A nanobody against a metal-sulfur cluster assembly factor

We start with a nanobody that sits against a loop of its target, a metal-sulfur cluster assembly factor, using all three CDRs and part of its framework. Every structure and binding effect here is computed, not measured at the bench.

The target: MPTKEEVTNVLKQVKDPEIGMDIITLNLVYEVRVENGSVYIRMTFTTPFCPYGPALVDDMKKRVRALEGVSDVNVEVVFDPPWQPSEELRVMFGIGVR

The starting nanobody: QVQLQESGGGLVQAGGSLRLSCAASGSSSIFEEQGWYRQAPGKEREFVAEISSSGTTYYRDSVKGRFTISRDNAKNTVYLQMNSLKPEDTAVYYCAAAYIERGEYYVYWGQGTQVTVSS

Co-folded model of the target and the binder:
């Protein structure tokens, strides 16, 4: 059976194409649950209107679905409340929002 | 096929008002997120306002109190009321919409409408 750690490691390979950092480091992934081969991911993007957002969701679904023992991948994208960069991201990397 | 069309732009004197409209065609669904962005010559596109499906609104600090985003779901249209316009508001204004539903996520942008504020 896939583990939460295995799913998270796959998600670290997924990068925001505008910022160039992976979605885990950007704190875009809010929740990962793994139950009986079903994977649930709740996440956001820095803006709802990123033209690359839909393709990135499809790519992460394919990557996670390829893990041994995964039968189903459900990604919920949420934008309320809007994403805010952590203090670390703002200070260390100069990353802002909106 | 979904298309967004902005209208209501034009030339206005400083202190004046304009109301922008963004009509969506080709969609049978309510968008989850809708918003306005703007781009002045030689600058990057910047956020102006956003309205969520629940009606929660967000604004760029420099337009708070002057601009109001609203939505008419019956007309599938989002509006930007711009009051107390300043020369620095001069830009092409773009509307954007996102459809978000179980396993589907689509993003649409309009072609823009020019707003020019003379001093």
């Amino acid at each position: 059976m896939p583990t939460k750690e295995e799913v998270t490691n796959v998600l670290k390979q997924v990068k925001d194409p505008e910022i160039g950092m992976d979605i885990i480091t950007l704190n875009l992934v809010y929740e990962v649950r793994v139950e009986n081969g079903s994977v649930y991911i709740r996440m956001t993007f820095t803006t709802p209107f990123c033209p690359y957002g839909p393709a990135l969701v499809d790519d992460m679904k394919k990557r996670v679905r390829a893990l041994e023992g995964v039968s189903d991948v459900n990604v919920e994208v949420v934008f309320d409340p809007p994403w805010q960069p952590s203090e670390e991201l703002r200070v260390m990397f100069g990353i802002g929002v909106r | 096929q979904v298309q967004l069309q902005e209208s209501g732009g034009g030339l206005v004197q400083a202190g004046g008002s304009l109301r922008l409209s963004c009509a969506a065609s080709g969609s049978s669904s309510i968008f989850e997120e809708q918003g306005w962005y703007r781009q002045a010559p030689g600058k990057e596109r910047e956020f102006v306002a956003e309205i969520s499906s629940s009606g929660t609104t967000y604004y760029r600090d420099s337009v708070k109190g002057r601009f109001t985003i609203s939505r008419d779901n019956a007309k599938n249209t989002v509006y930007l009321q711009m009051n107390s316009l300043k020369p620095e508001d001069t830009a092409v204004y773009y509307c954007a919409a996102a459809y978000i539903e179980r396993g589907e996520y689509y993003v649409y942008w309009g072609q823009g409408t020019q707003v020019t504020v003379s001093s």

Numbering runs sequentially along each chain, with no antibody scheme. The target's loop carries P48 and F49, and the nanobody surrounds F49 with E33, Y37, E50, A96, A98, V107 and W109. Nearby, its I100 and Y105 lie against the target's F79. Each mutant is made from the best design so far and compared with it.

1. We begin with E to L at position 50, in CDR2. The glutamate rests against the target's P48 and F49 and forms a salt bridge with its R98. Predicted binding is far weaker. The model cannot place this mutant reliably, plausibly because leucine offers R98 no opposite charge.

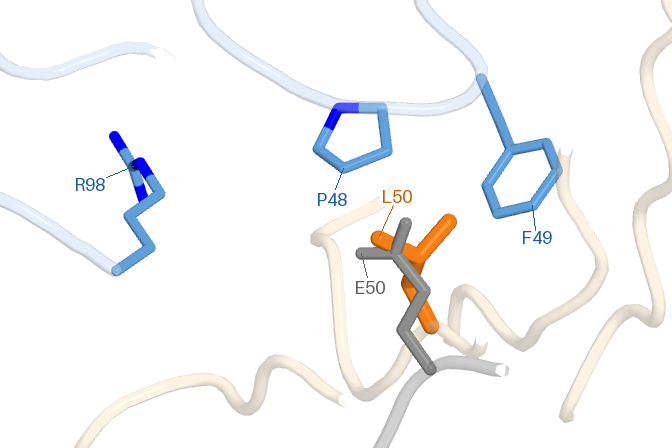
E to L at position 50, with the old side chain gray, the new one orange, and the target's P48, F49 and R98 blue. Here and below, any dashes link polar atoms that lie close in one sampled model; the text counts only contacts that most of the models share.

2. Next is A to I at position 96, in CDR3, where alanine's methyl group meets the target's F49. By the model, this mutant is much less likely to bind. No dependable complex emerges, and I suspect that branched isoleucine takes up room the ring needs.

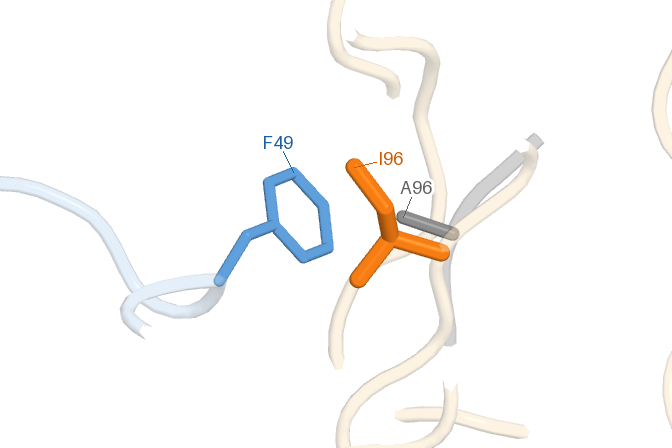
A to I at position 96, beside the target's F49.

3. Now take V to L at position 107, a CDR3 residue touching the target's F49, C50 and P54. Predicted affinity is far lower, and the pose becomes uncertain. Both residues are hydrophobic, so leucine's extra length or different branching is the likely trouble.

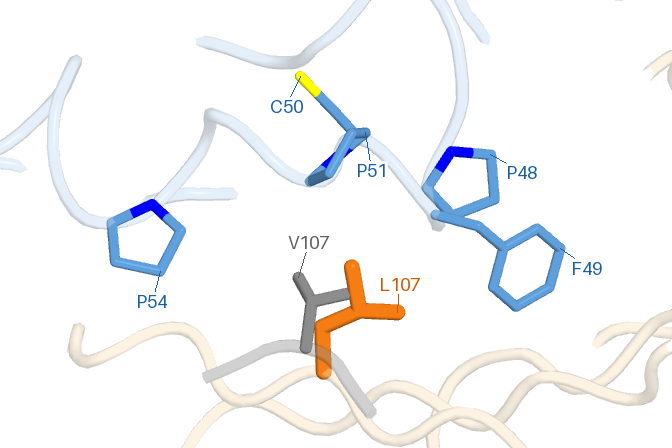
V to L at position 107, with the target's F49, C50 and P54.

4. Consider A to R at position 97, in CDR3, where alanine only grazes the target's F49. This swap is expected to reduce affinity. Arginine also just grazes F49, while the nanobody's V107 loses contact with the target's C50. Perhaps the long, charged side chain disturbs how CDR3 sits.

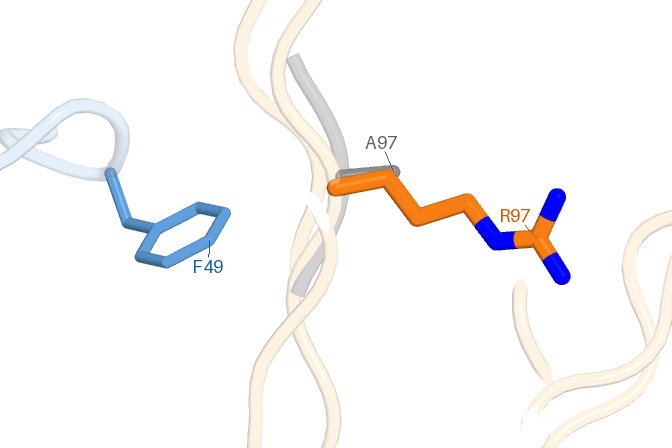
A to R at position 97, near the target's F49.

5. We return to the alanine lying against the target's F49, with A to M at position 96. Predicted binding is much weaker, with no trustworthy pose. Methionine is flexible and unbranched, so its sharing isoleucine's fate points to size.

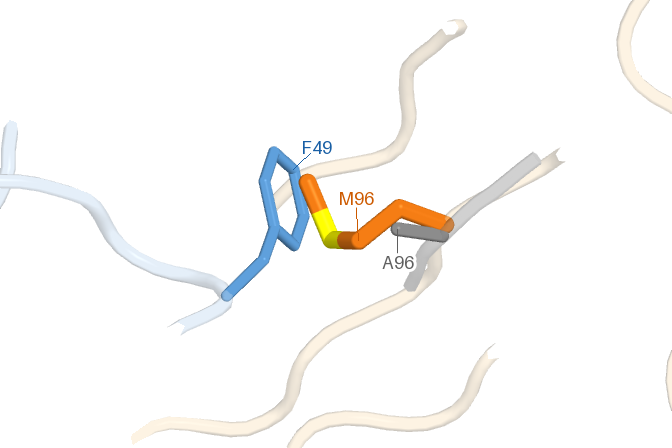
A to M at position 96, laid onto the earlier design's pose beside the target's F49.

6. Here we have Y to S at position 105. This CDR3 tyrosine touches the target's F45, G53, P54 and F79, and hydrogen-bonds to the backbone of its P48. The mutant is far less likely to bind, by the model, which finds no convincing placement. Serine keeps a hydroxyl but presumably can neither reach that backbone nor cover the nonpolar patch.

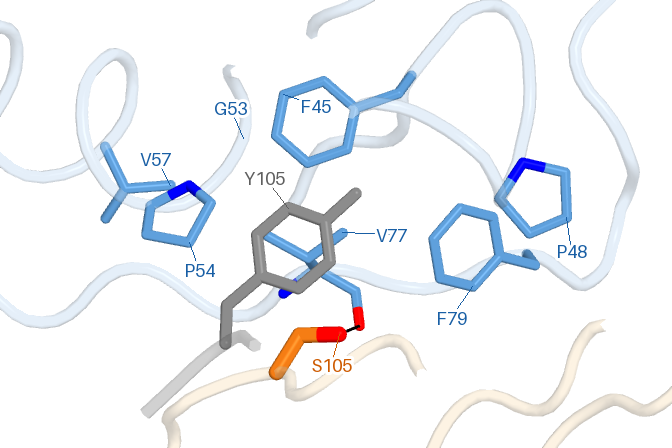
Y to S at position 105, among the target's F45, P48, G53, P54 and F79.

7. Over in CDR1, the swap is E to Y at position 33, where glutamate lies against the target's P48, F49 and F79. Predicted affinity is higher, and we carry Y33 forward. Tyrosine touches the same three residues. All are nonpolar rings, which probably suit an aromatic neighbour better than a carboxylate that prefers water.

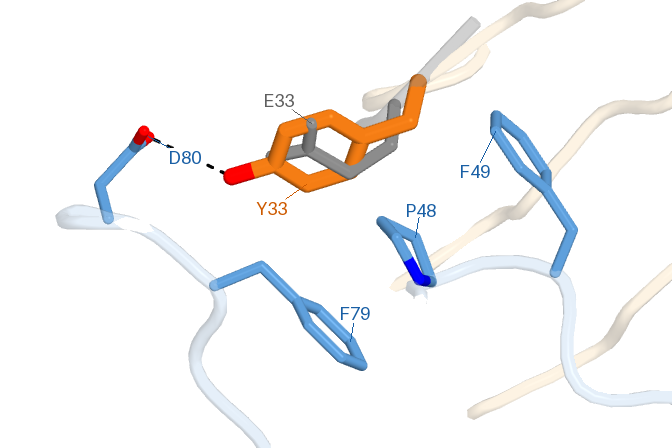
E to Y at position 33, with the target's P48, F49 and F79.

8. This mutant combines A to W at position 96 with Y to I at position 106, both in CDR3. The alanine contacts the target's F49, and the tyrosine brushes its P54. Together they are expected to reduce affinity sharply, and the pose is unresolved. Crowding at 96 would fit the earlier mutants, though we cannot separate the two swaps.

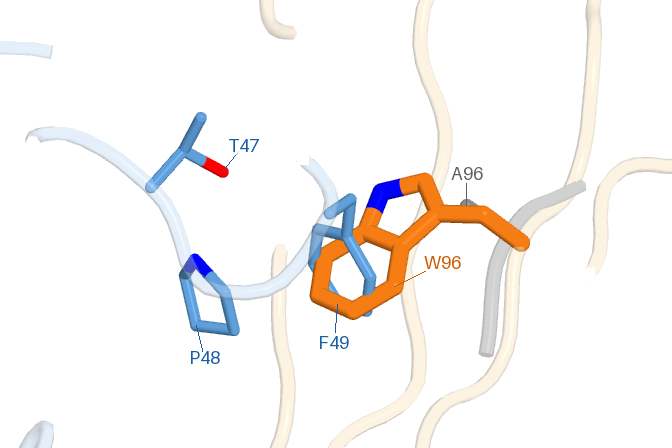
A to W at position 96, laid onto the earlier design's pose by the target's T47, P48 and F49.

9. Now comes V to Q at position 107, replacing the valine that meets the target's F49, C50 and P54. Predicted binding is far weaker, leaving no reliable contacts to inspect. Glutamine's polarity may hurt, but like leucine it is also longer than valine, which suggests a tight space.

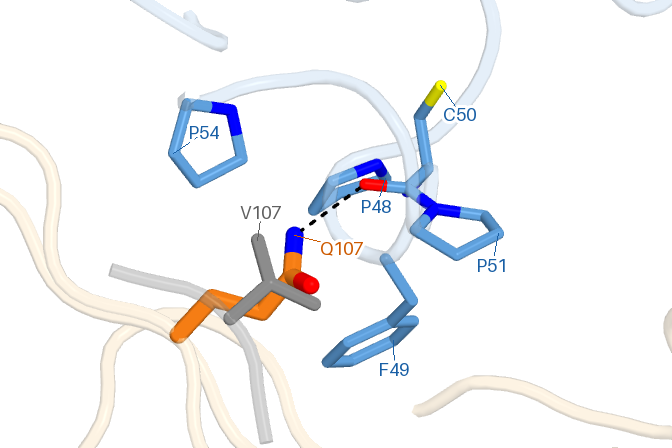
V to Q at position 107, facing the target's F49, C50 and P54.

10. We pair A to L at position 97 with Y to N at position 105. The alanine skims the target's F49, while the tyrosine covers its F45, G53, P54, V77 and F79 and hydrogen-bonds to its P48 backbone. Predicted affinity is much lower, with no settled pose. Losing the ring could explain this, as with serine, but the leucine may contribute.

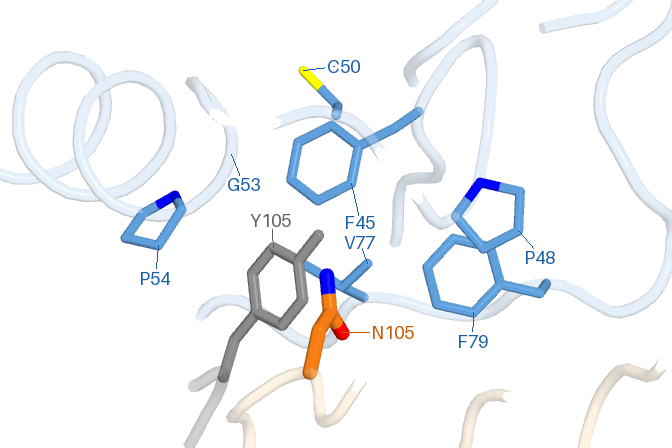
Y to N at position 105, among the target's F45, P48, P54, V77 and F79.

11. In CDR2 we try Y to E at position 58. This tyrosine initially hydrogen-bonds to the target's D80, but in the best design so far it merely brushes the target's P82. The mutant is more likely to bind, by the model, so E58 stays. It makes only glancing contact with the target's R98. Charge attraction may help, but the contacts alone do not explain the gain.

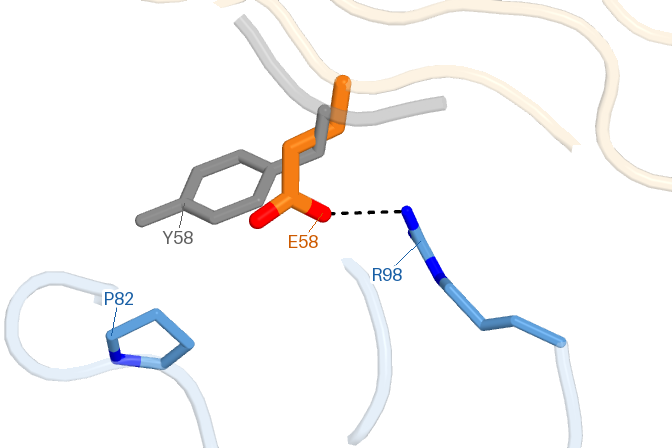
Y to E at position 58, near the target's P82 and R98.

12. Take E to Y at position 50 together with A to Y at position 96. Both old residues touch the target's F49, and the glutamate also meets its P48 and pairs with its R98. Predicted binding is much weaker, and no pose is credible. The lost salt bridge and the bulk at 96 are both plausible causes.

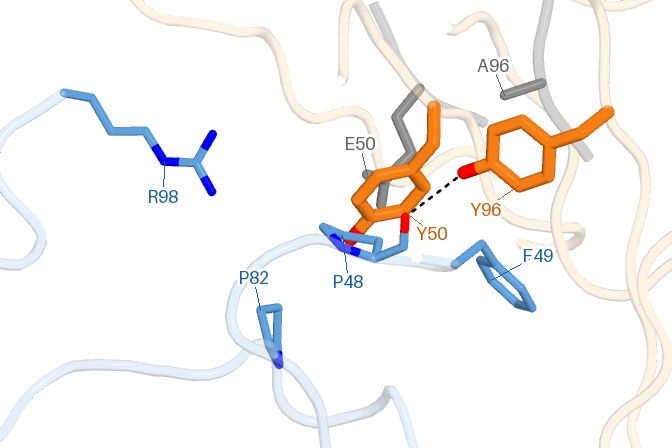
E to Y at position 50 and A to Y at position 96, with the target's P48, F49 and R98.

13. We move to G to K at position 103, a CDR3 glycine in faint contact with the target's K61 and V75. Predicted affinity is far lower. The lysine does settle against the target's N74, so the contacts give no clear reason. A positive charge near the target's K61 is one possibility.

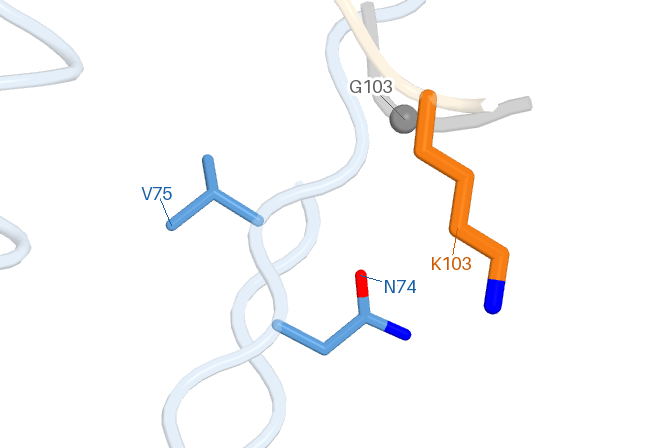
G to K at position 103, beside the target's N74 and V75.

14. Next, S to F at position 29 comes with G to Y at position 103. The CDR1 serine has no consistent contact, and the glycine skims the target's K61 and V75. The pair is expected to enhance affinity, and both swaps are kept. F29 finds no steady partner either, whereas Y103 lies across the target's strand residues Y40, N74, V75 and E76. A broad ring covering those strands is the likelier explanation, although neither swap is tested alone.

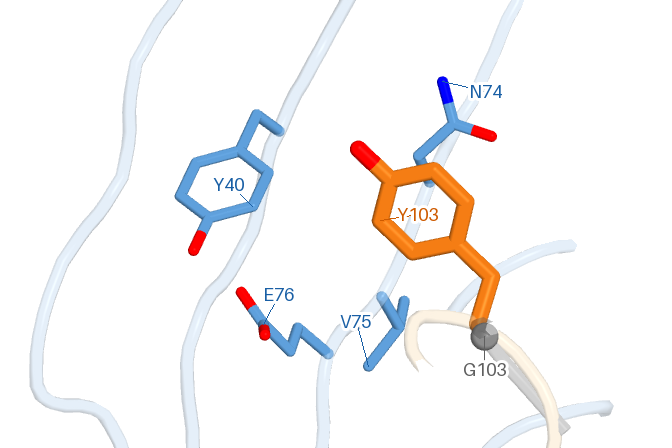
G to Y at position 103, with the target's Y40, N74, V75 and E76.

15. Now A to L at position 96 joins V to W at position 107. Both old side chains contact the target's F49, and the valine also meets its P54. By the model, this mutant is far less likely to bind. Its placement is uncertain, and either enlargement could crowd F49.

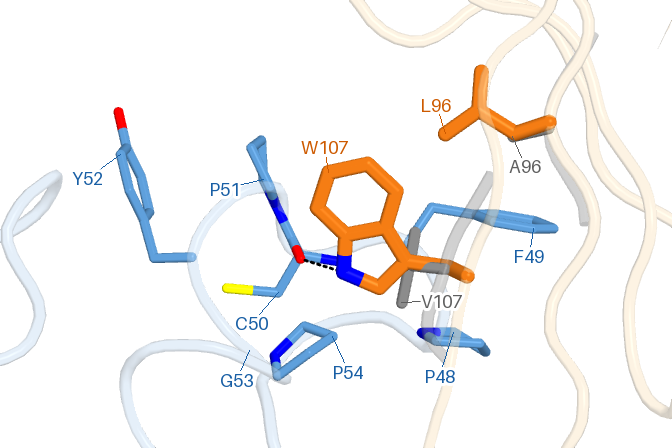
A to L at position 96 and V to W at position 107, around the target's F49, C50 and P54.

16. Within CDR3, we combine I to L at position 100 with Y to L at position 106. The isoleucine rests on the target's F79, and the tyrosine grazes its P54. Predicted affinity is essentially unchanged, and neither swap is kept. L100 touches the target's V77 and F79, and L106 still grazes P54. The nanobody's Y105 gains contact with the target's P48, while its R102 meets the target's E76 but also nears the target's R33. Added packing and repulsion between the arginines may cancel.

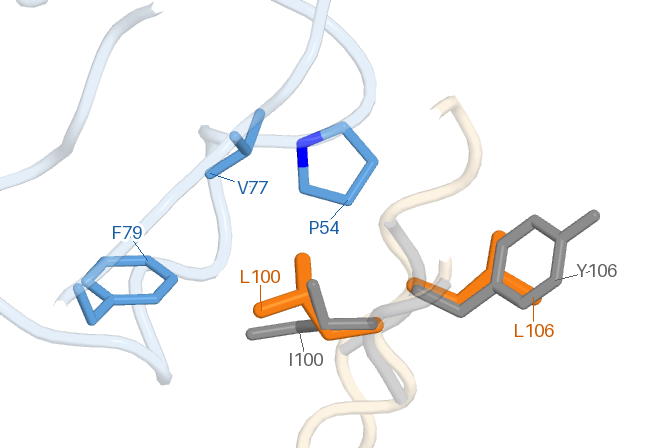
I to L at position 100 and Y to L at position 106, with the target's P54, V77 and F79.

The best design overall is mutant 14, which carries F29, Y33, E58 and Y103. Its predicted binding is far stronger than the starting design's, and its interface is modelled with confidence.

Its sequence: QVQLQESGGGLVQAGGSLRLSCAASGSSFIFEYQGWYRQAPGKEREFVAEISSSGTTEYRDSVKGRFTISRDNAKNTVYLQMNSLKPEDTAVYYCAAAYIERYEYYVYWGQGTQVTVSS

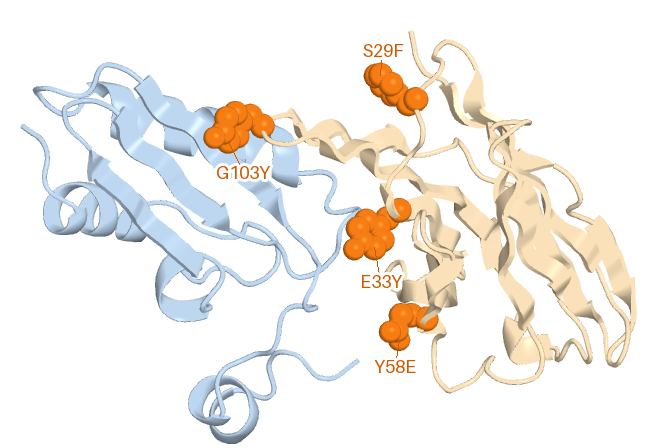
The whole final complex, with the target pale blue, the nanobody pale orange, and the side chains that differ from the start as orange spheres.

So what does this target want? The predictions favor a snug pocket for its F49, lined by the nanobody's Y37, A96, A98, V107 and W109. Of those, only 96 and 107 are varied here, and alanine and valine beat every larger replacement tried. The predictions also favor tyrosines at 33 and 105 against the target's nonpolar rings, and glutamate at 50 to pair with its R98. Toward the edge, they favor another glutamate at 58 and probably a tyrosine at 103 over the target's strands, though we only see it alongside F29. For predicted affinity, avoid adding bulk at 96 or 107, removing the charge at 50 or the ring at 105, and placing arginine at 97 or lysine at 103.